Engineer: The target is a glutaredoxin family protein from Sessilibacter corallicola. The site spans several of its helices and neighbouring loops, and the design is a 66-residue minibinder.

Target: MSGNKQLILFTTVGCTLCNKAKIELWPVLSEFGLTLVEYDIIDSEVLTPLLATRIPAIALNSNLLDAHYLDDLVDSLPVNQSSELTPETPKIPPQLAEQMMCWPFATADVSAWIKSLKSL

Starting binder: SKDHRNLALFAAFRRAIEKMMKNRKKHKKNWKKLKAAYLKTIEKFADLDDETAKAFVKEMYKILGL

Modelled complex:
Amino acid sequence: MSGNKQLILFTTVGCTLCNKAKIELWPVLSEFGLTLVEYDIIDSEVLTPLLATRIPAIALNSNLLDAHYLDDLVDSLPVNQSSELTPETPKIPPQLAEQMMCWPFATADVSAWIKSLKSL
Amino acid sequence: SKDHRNLALFAAFRRAIEKMMKNRKKHKKNWKKLKAAYLKTIEKFADLDDETAKAFVKEMYKILGL
Repeated sequence: MSGNKQLILFTTVGCTLCNKAKIELWPVLSEFGLTLVEYDIIDSEVLTPLLATRIPAIALNSNLLDAHYLDDLVDSLPVNQSSELTPETPKIPPQLAEQMMCWPFATADVSAWIKSLKSL
Repeated sequence: SKDHRNLALFAAFRRAIEKMMKNRKKHKKNWKKLKAAYLKTIEKFADLDDETAKAFVKEMYKILGL
């Protein structure tokens, strides 16, 4: 991984927990030499429904914001989100879920999560 | 508390739904899947058991033509 690694914070207007998230993330940015990139989920028609109930959420520098990746992500969604699935949120494809950490999280949790991703 | 956070989130989500409806033709083959994902999230807001969320959900259903 290059030294220009980015940590993406998924947010939107009115996300008061996102301020708490930034407080927890600050020491992690220093520890790993990361740049925080705040992404407003409303800018993506795909990410909005998937993340609206999960923000604040974070991901490491990934293809999550790539338009081709997002188109493929929509292709993988079920046509019918049946009542047999838990109604908590729209189903998130595993490749998206494995790249993210959703609130709540503390500094130590994020640090451990990043270390686990690098060891893989 | 949650009511104030929800109002701002609801306004943003409303704008996202309106933008999605305007871009409907661009999603042609994936339209049903994308609409289903938005409906699932709207149903989550209905579970909040507050009057602001219930009013928002009713408005979103009208915009989606349901």

Analyst: Every structure and binding effect here is a computed estimate that only experiments could confirm.

Engineer: What does K19F+T41W do? In the binder's first helix, K19 rests against target E45; in its second, T41 hydrogen-bonds to the backbone of target P49.

Analyst: Predicted affinity decreases relative to the start, and no reliable bound arrangement emerges. Tryptophan removes threonine's hydroxyl and may be too bulky here, though either mutation could be responsible.

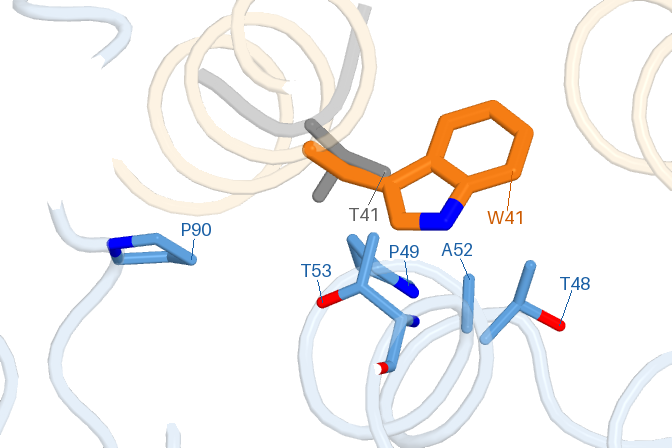
T41W beside target P49, A52 and T53, with the old side chain gray, the new one orange and target residues blue. Dashes in these pictures mark polar contacts in a single prediction; a bond that most other predictions lack is treated as absent in the text.

Engineer: And A8I+H27N+A37K? A8 grazes target V13 and G14, H27 hydrogen-bonds to target E45, and A37 sits against target P49.

Analyst: That comes out far behind the start in the prediction, with the binder's placement uncertain. Lysine may crowd P49, or asparagine may miss E45; their effects cannot be separated.

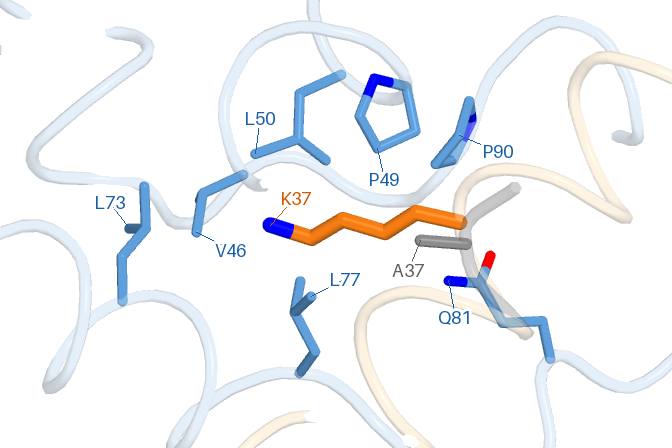
A37K overlaid on the earlier design's pose, near target V46, P49 and L50.

Engineer: What about F13Y+L34M? F13 packs against target T48 and A52, while L34 only brushes target E45 and V46.

Analyst: The pair is predicted to weaken binding greatly, leaving no dependable pose. One possibility is that tyrosine's hydroxyl is buried without a partner, but methionine may contribute.

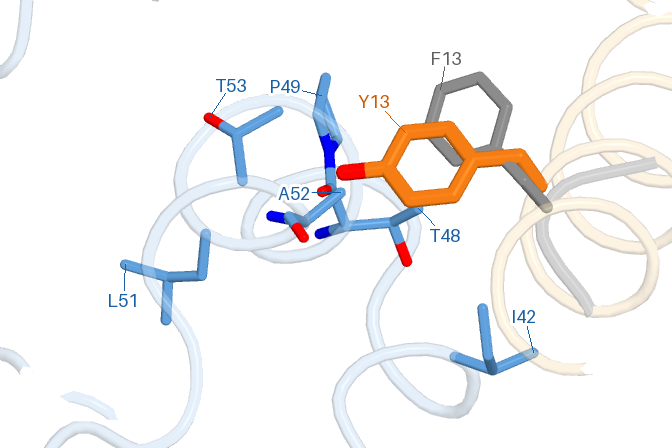
F13Y overlaid on the earlier design's pose, near target I42, T48 and A52.

Engineer: How does M20F fare? The methionine has only marginal contact with target E45.

Analyst: Predicted affinity increases, making this the best design so far. F20 also hardly touches E45, while binder N30 shifts its hydrogen bond from target D75 to the D71 backbone. These contacts do not clearly explain the gain; the ring may steady the binder's helices.

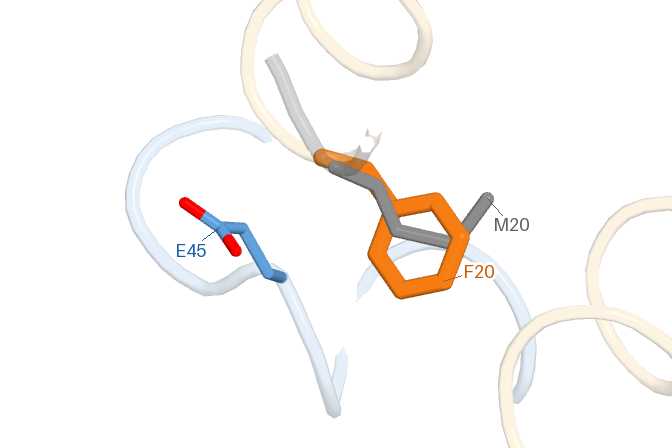
M20F beside target E45.

Engineer: Building on that, what about K29N+K33R? K29 grazes target D75. K33 hydrogen-bonds to the target backbone at V74, D75 and L77, and lies against V74, L77 and V79.

Analyst: This variant is inferior by the score. N29 remains peripheral, while R33 bonds to the backbone of target V74 and P78 and packs only against L77. Arginine's broad tip probably fits these backbone groups less well.

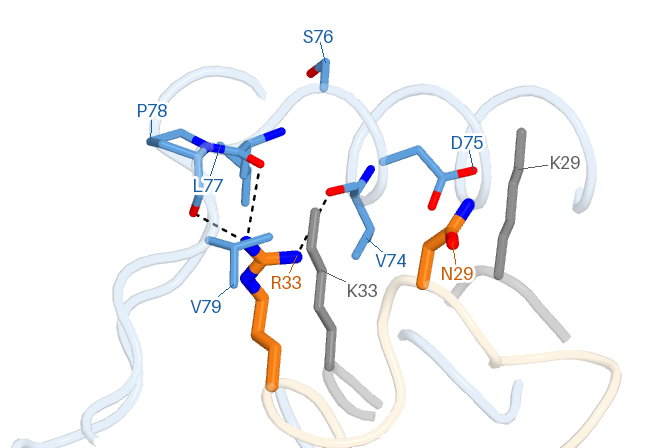
K29N+K33R with target V74 through V79.

Engineer: And F20T+H27F+A36E? F20 skims target E45, H27 hydrogen-bonds to it, and A36 has no persistent target contact.

Analyst: These are expected to reduce affinity sharply, and the binder cannot be placed confidently. Phenylalanine cannot replace histidine's hydrogen bond, a plausible cause alongside losing the ring at position 20.

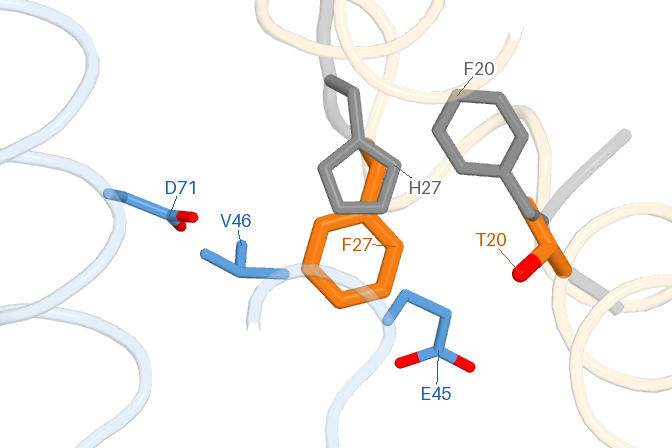
F20T+H27F near target E45, V46 and D71.

Engineer: What does F13Q do alone, replacing the ring against target T48 and A52?

Analyst: Predicted affinity decreases. Q13 scarcely reaches either residue, suggesting that this patch prefers a broad nonpolar ring to a flexible amide.

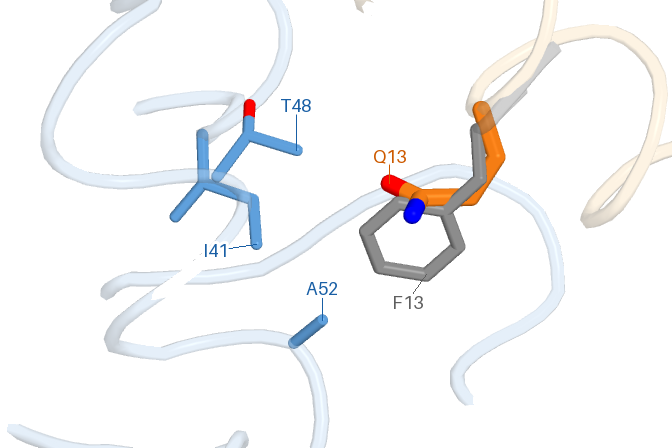
F13Q near target I41, T48 and A52.

Engineer: And Y38G? Y38 hydrogen-bonds to the backbone of target E45 and covers target T48 and P49.

Analyst: It is far inferior by the score, with no trustworthy pose. Glycine removes both packing and the hydrogen bond, and may also loosen the helix. This single mutation points to Y38 as an anchor.

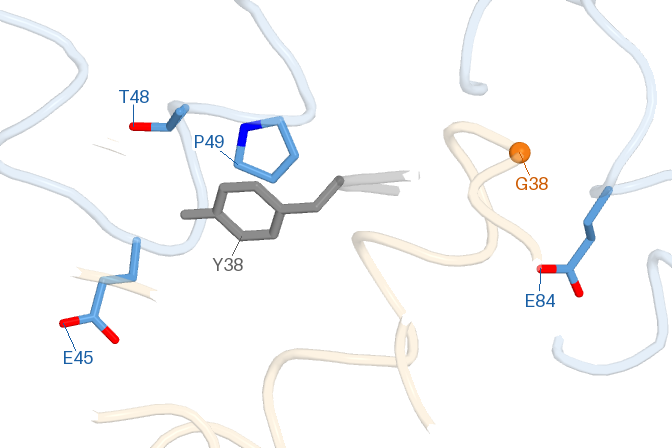
Y38G overlaid on the earlier design's pose, near target E45, T48 and P49.

Engineer: What about R5Y+N30R? R5 hydrogen-bonds to target T16. N30 bonds to the backbone of target D71 and touches target V74.

Analyst: The pair is predicted to strengthen binding and joins M20F in the best design so far. R30 keeps the V74 contact and forms salt bridges with target D71 and D75. Y5 only grazes target T53, but binder H4 and N6 gain contacts with target L17 and G14. Charge pairing is a likely benefit, although both mutations may matter.

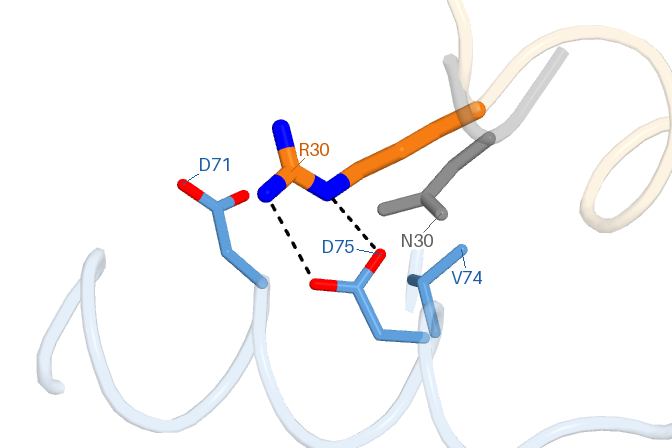
N30R with target D71, V74 and D75.

Engineer: How about F20S+K40I? F20 still skims target E45, and K40 leans on target P90.

Analyst: Predicted affinity decreases steeply. S20 hydrogen-bonds to E45, but binder N23 loses its own bond there, and I40 makes no lasting target contact. The new bond may not repay that loss and the missing ring.

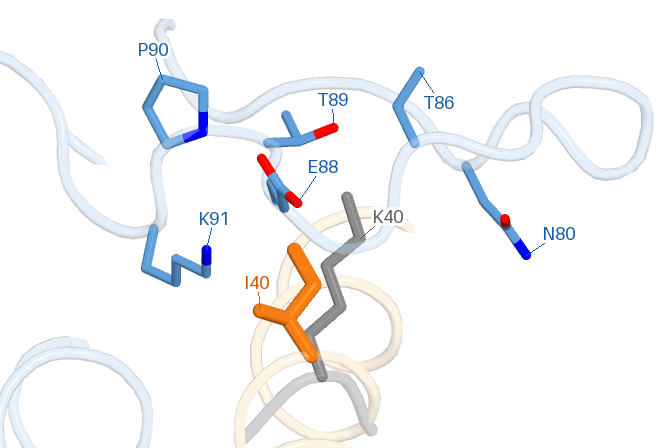
K40I near target E88, T89 and P90.

Engineer: And L34I? L34 now nestles against target V46 and V74.

Analyst: It comes out behind in the prediction. I34 touches the same valines, so the contacts do not explain it. Isoleucine branches closer to the backbone, which may suit this helix less well.

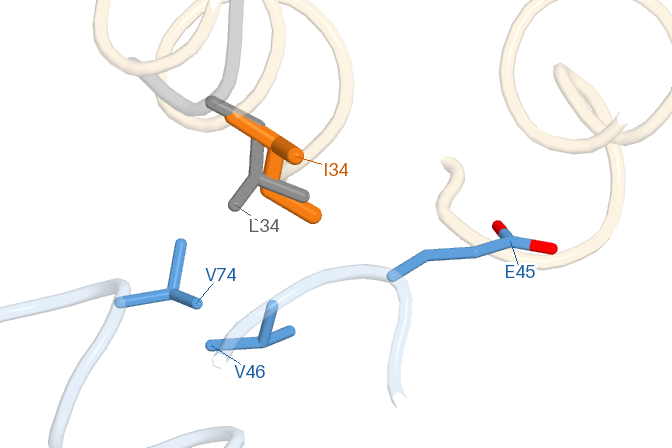
L34I near target E45, V46 and V74.

Engineer: What does L7A do? L7 has no stable contact with the target.

Analyst: It is expected to enhance affinity and is carried into the best design so far. A7 has no stable contact either, so any benefit is presumably indirect.

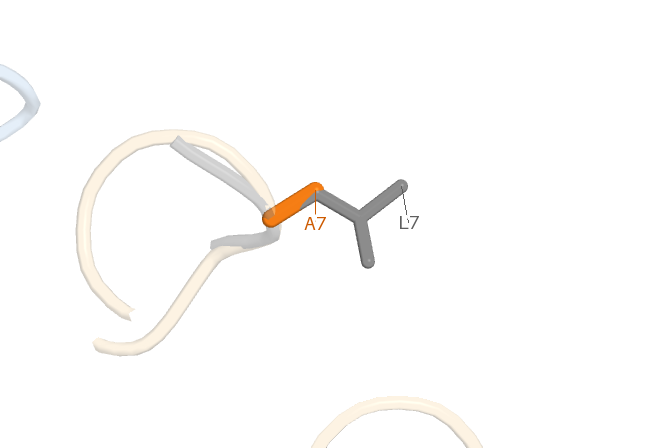
L7A, with no target residue close enough to draw.

Engineer: And N6D+L39V? N6 hydrogen-bonds to the backbone of target G14; L39 lacks a steady target partner.

Analyst: Predicted affinity is essentially unchanged, and neither mutation is kept. D6 touches G14 without the bond. New packing by binder L9 on target T12, and F13 on target I41 and I42, may compensate.

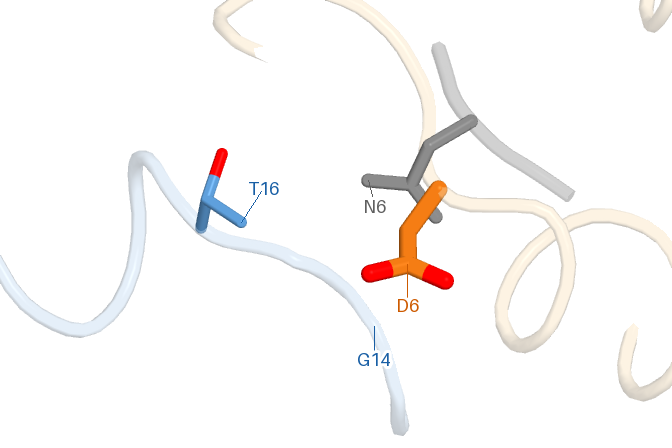
N6D near target G14 and T16.

Engineer: What about A8E+L9A+K40S? A8 brushes target V13 and G14, L9 rests on G14, and K40 now contacts target T89.

Analyst: This comes out ahead in the prediction and becomes the best design so far. E8 packs against V13, A9 keeps the G14 contact, and S40 grazes target P90. Binder H4 gains backbone hydrogen bonds to target T16, and Y5 meets target C15, though some other contacts disappear. The smaller A9 may let the two loops settle together, but no mutation is isolated.

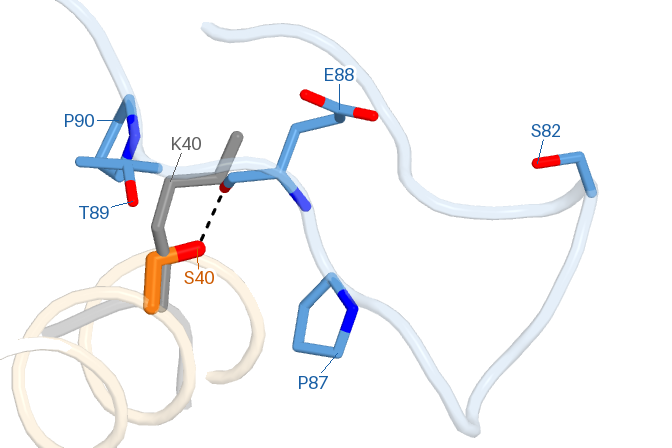
K40S near target E88, T89 and P90.

Engineer: And A9I+K33Y+Y38F? A9 touches target G14. K33 bonds to the backbone of target D75 and L77, and Y38 to that of target E45.

Analyst: The combination is predicted to weaken binding. I9 adds contact with target C15, and Y33 finds nonpolar contacts and the backbone of target K91. F38 retains its packing. However, the bonds you name disappear, as do those from binder H4 to target T16, and the new contacts probably fail to replace them.

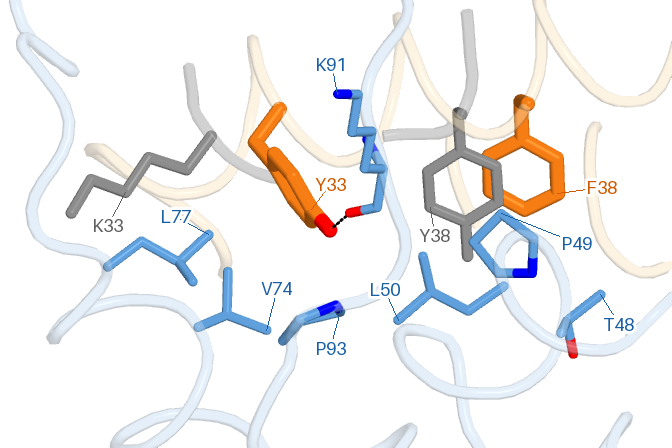
K33Y+Y38F near target T48, P49, V74, L77 and K91.

Engineer: How does E8Q+S40Q fare? E8 lies against target V13, and S40 just reaches target P90.

Analyst: It is about level by the score and is not kept. Q8 retains the V13 contact and Q40 brushes target Q81, suggesting that negative charge at position 8 is dispensable.

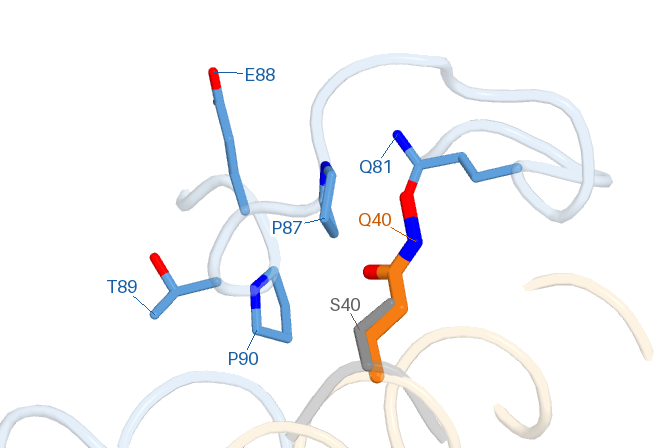
S40Q near target Q81, T89 and P90.

Engineer: Which design is best overall?

Analyst: The one carrying R5Y+L7A+A8E+L9A+M20F+N30R+K40S. It is far superior to the start by the score, and its interface is predicted with confidence.

Its sequence: SKDHYNAEAFAAFRRAIEKFMKNRKKHKKRWKKLKAAYLSTIEKFADLDDETAKAFVKEMYKILGL

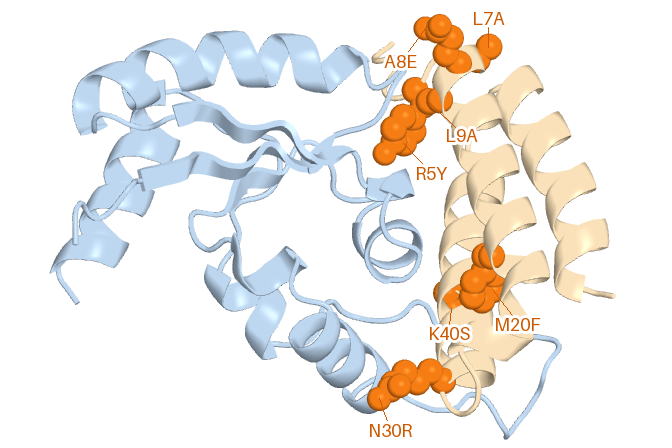
The final complex, with the target pale blue, the binder pale orange and side chains that differ from the start as orange spheres.

Engineer: What does this target want from a binder?

Analyst: The predictions favor an aromatic centre: F13 against target I42, T48 and A52, and Y38 covering target T48 and P49 while bonding to the E45 backbone. Nearby, they favor leucine at 34 against target V46 and V74. Compact A37 and hydrogen-bonding T41 appear to suit target P49, although that evidence comes from combined mutations.

Around this centre, they favor hydrogen-bond donors and positive charge. Binder N23, K26 and H27 engage target E45, R30 pairs with target D71 and D75, and K33 reaches the target backbone at D75 and L77. The binder's opening loop makes backbone bonds to target G14 and T16, possibly helped by a small residue at 9. A7 and F20 seem to help indirectly.

The predictions argue against polar replacements for F13, removing the Y38 side chain, and isoleucine at 34. More tentatively, they discourage bulk at 37 or 41, small polar residues at 20, and replacing H27 or K33.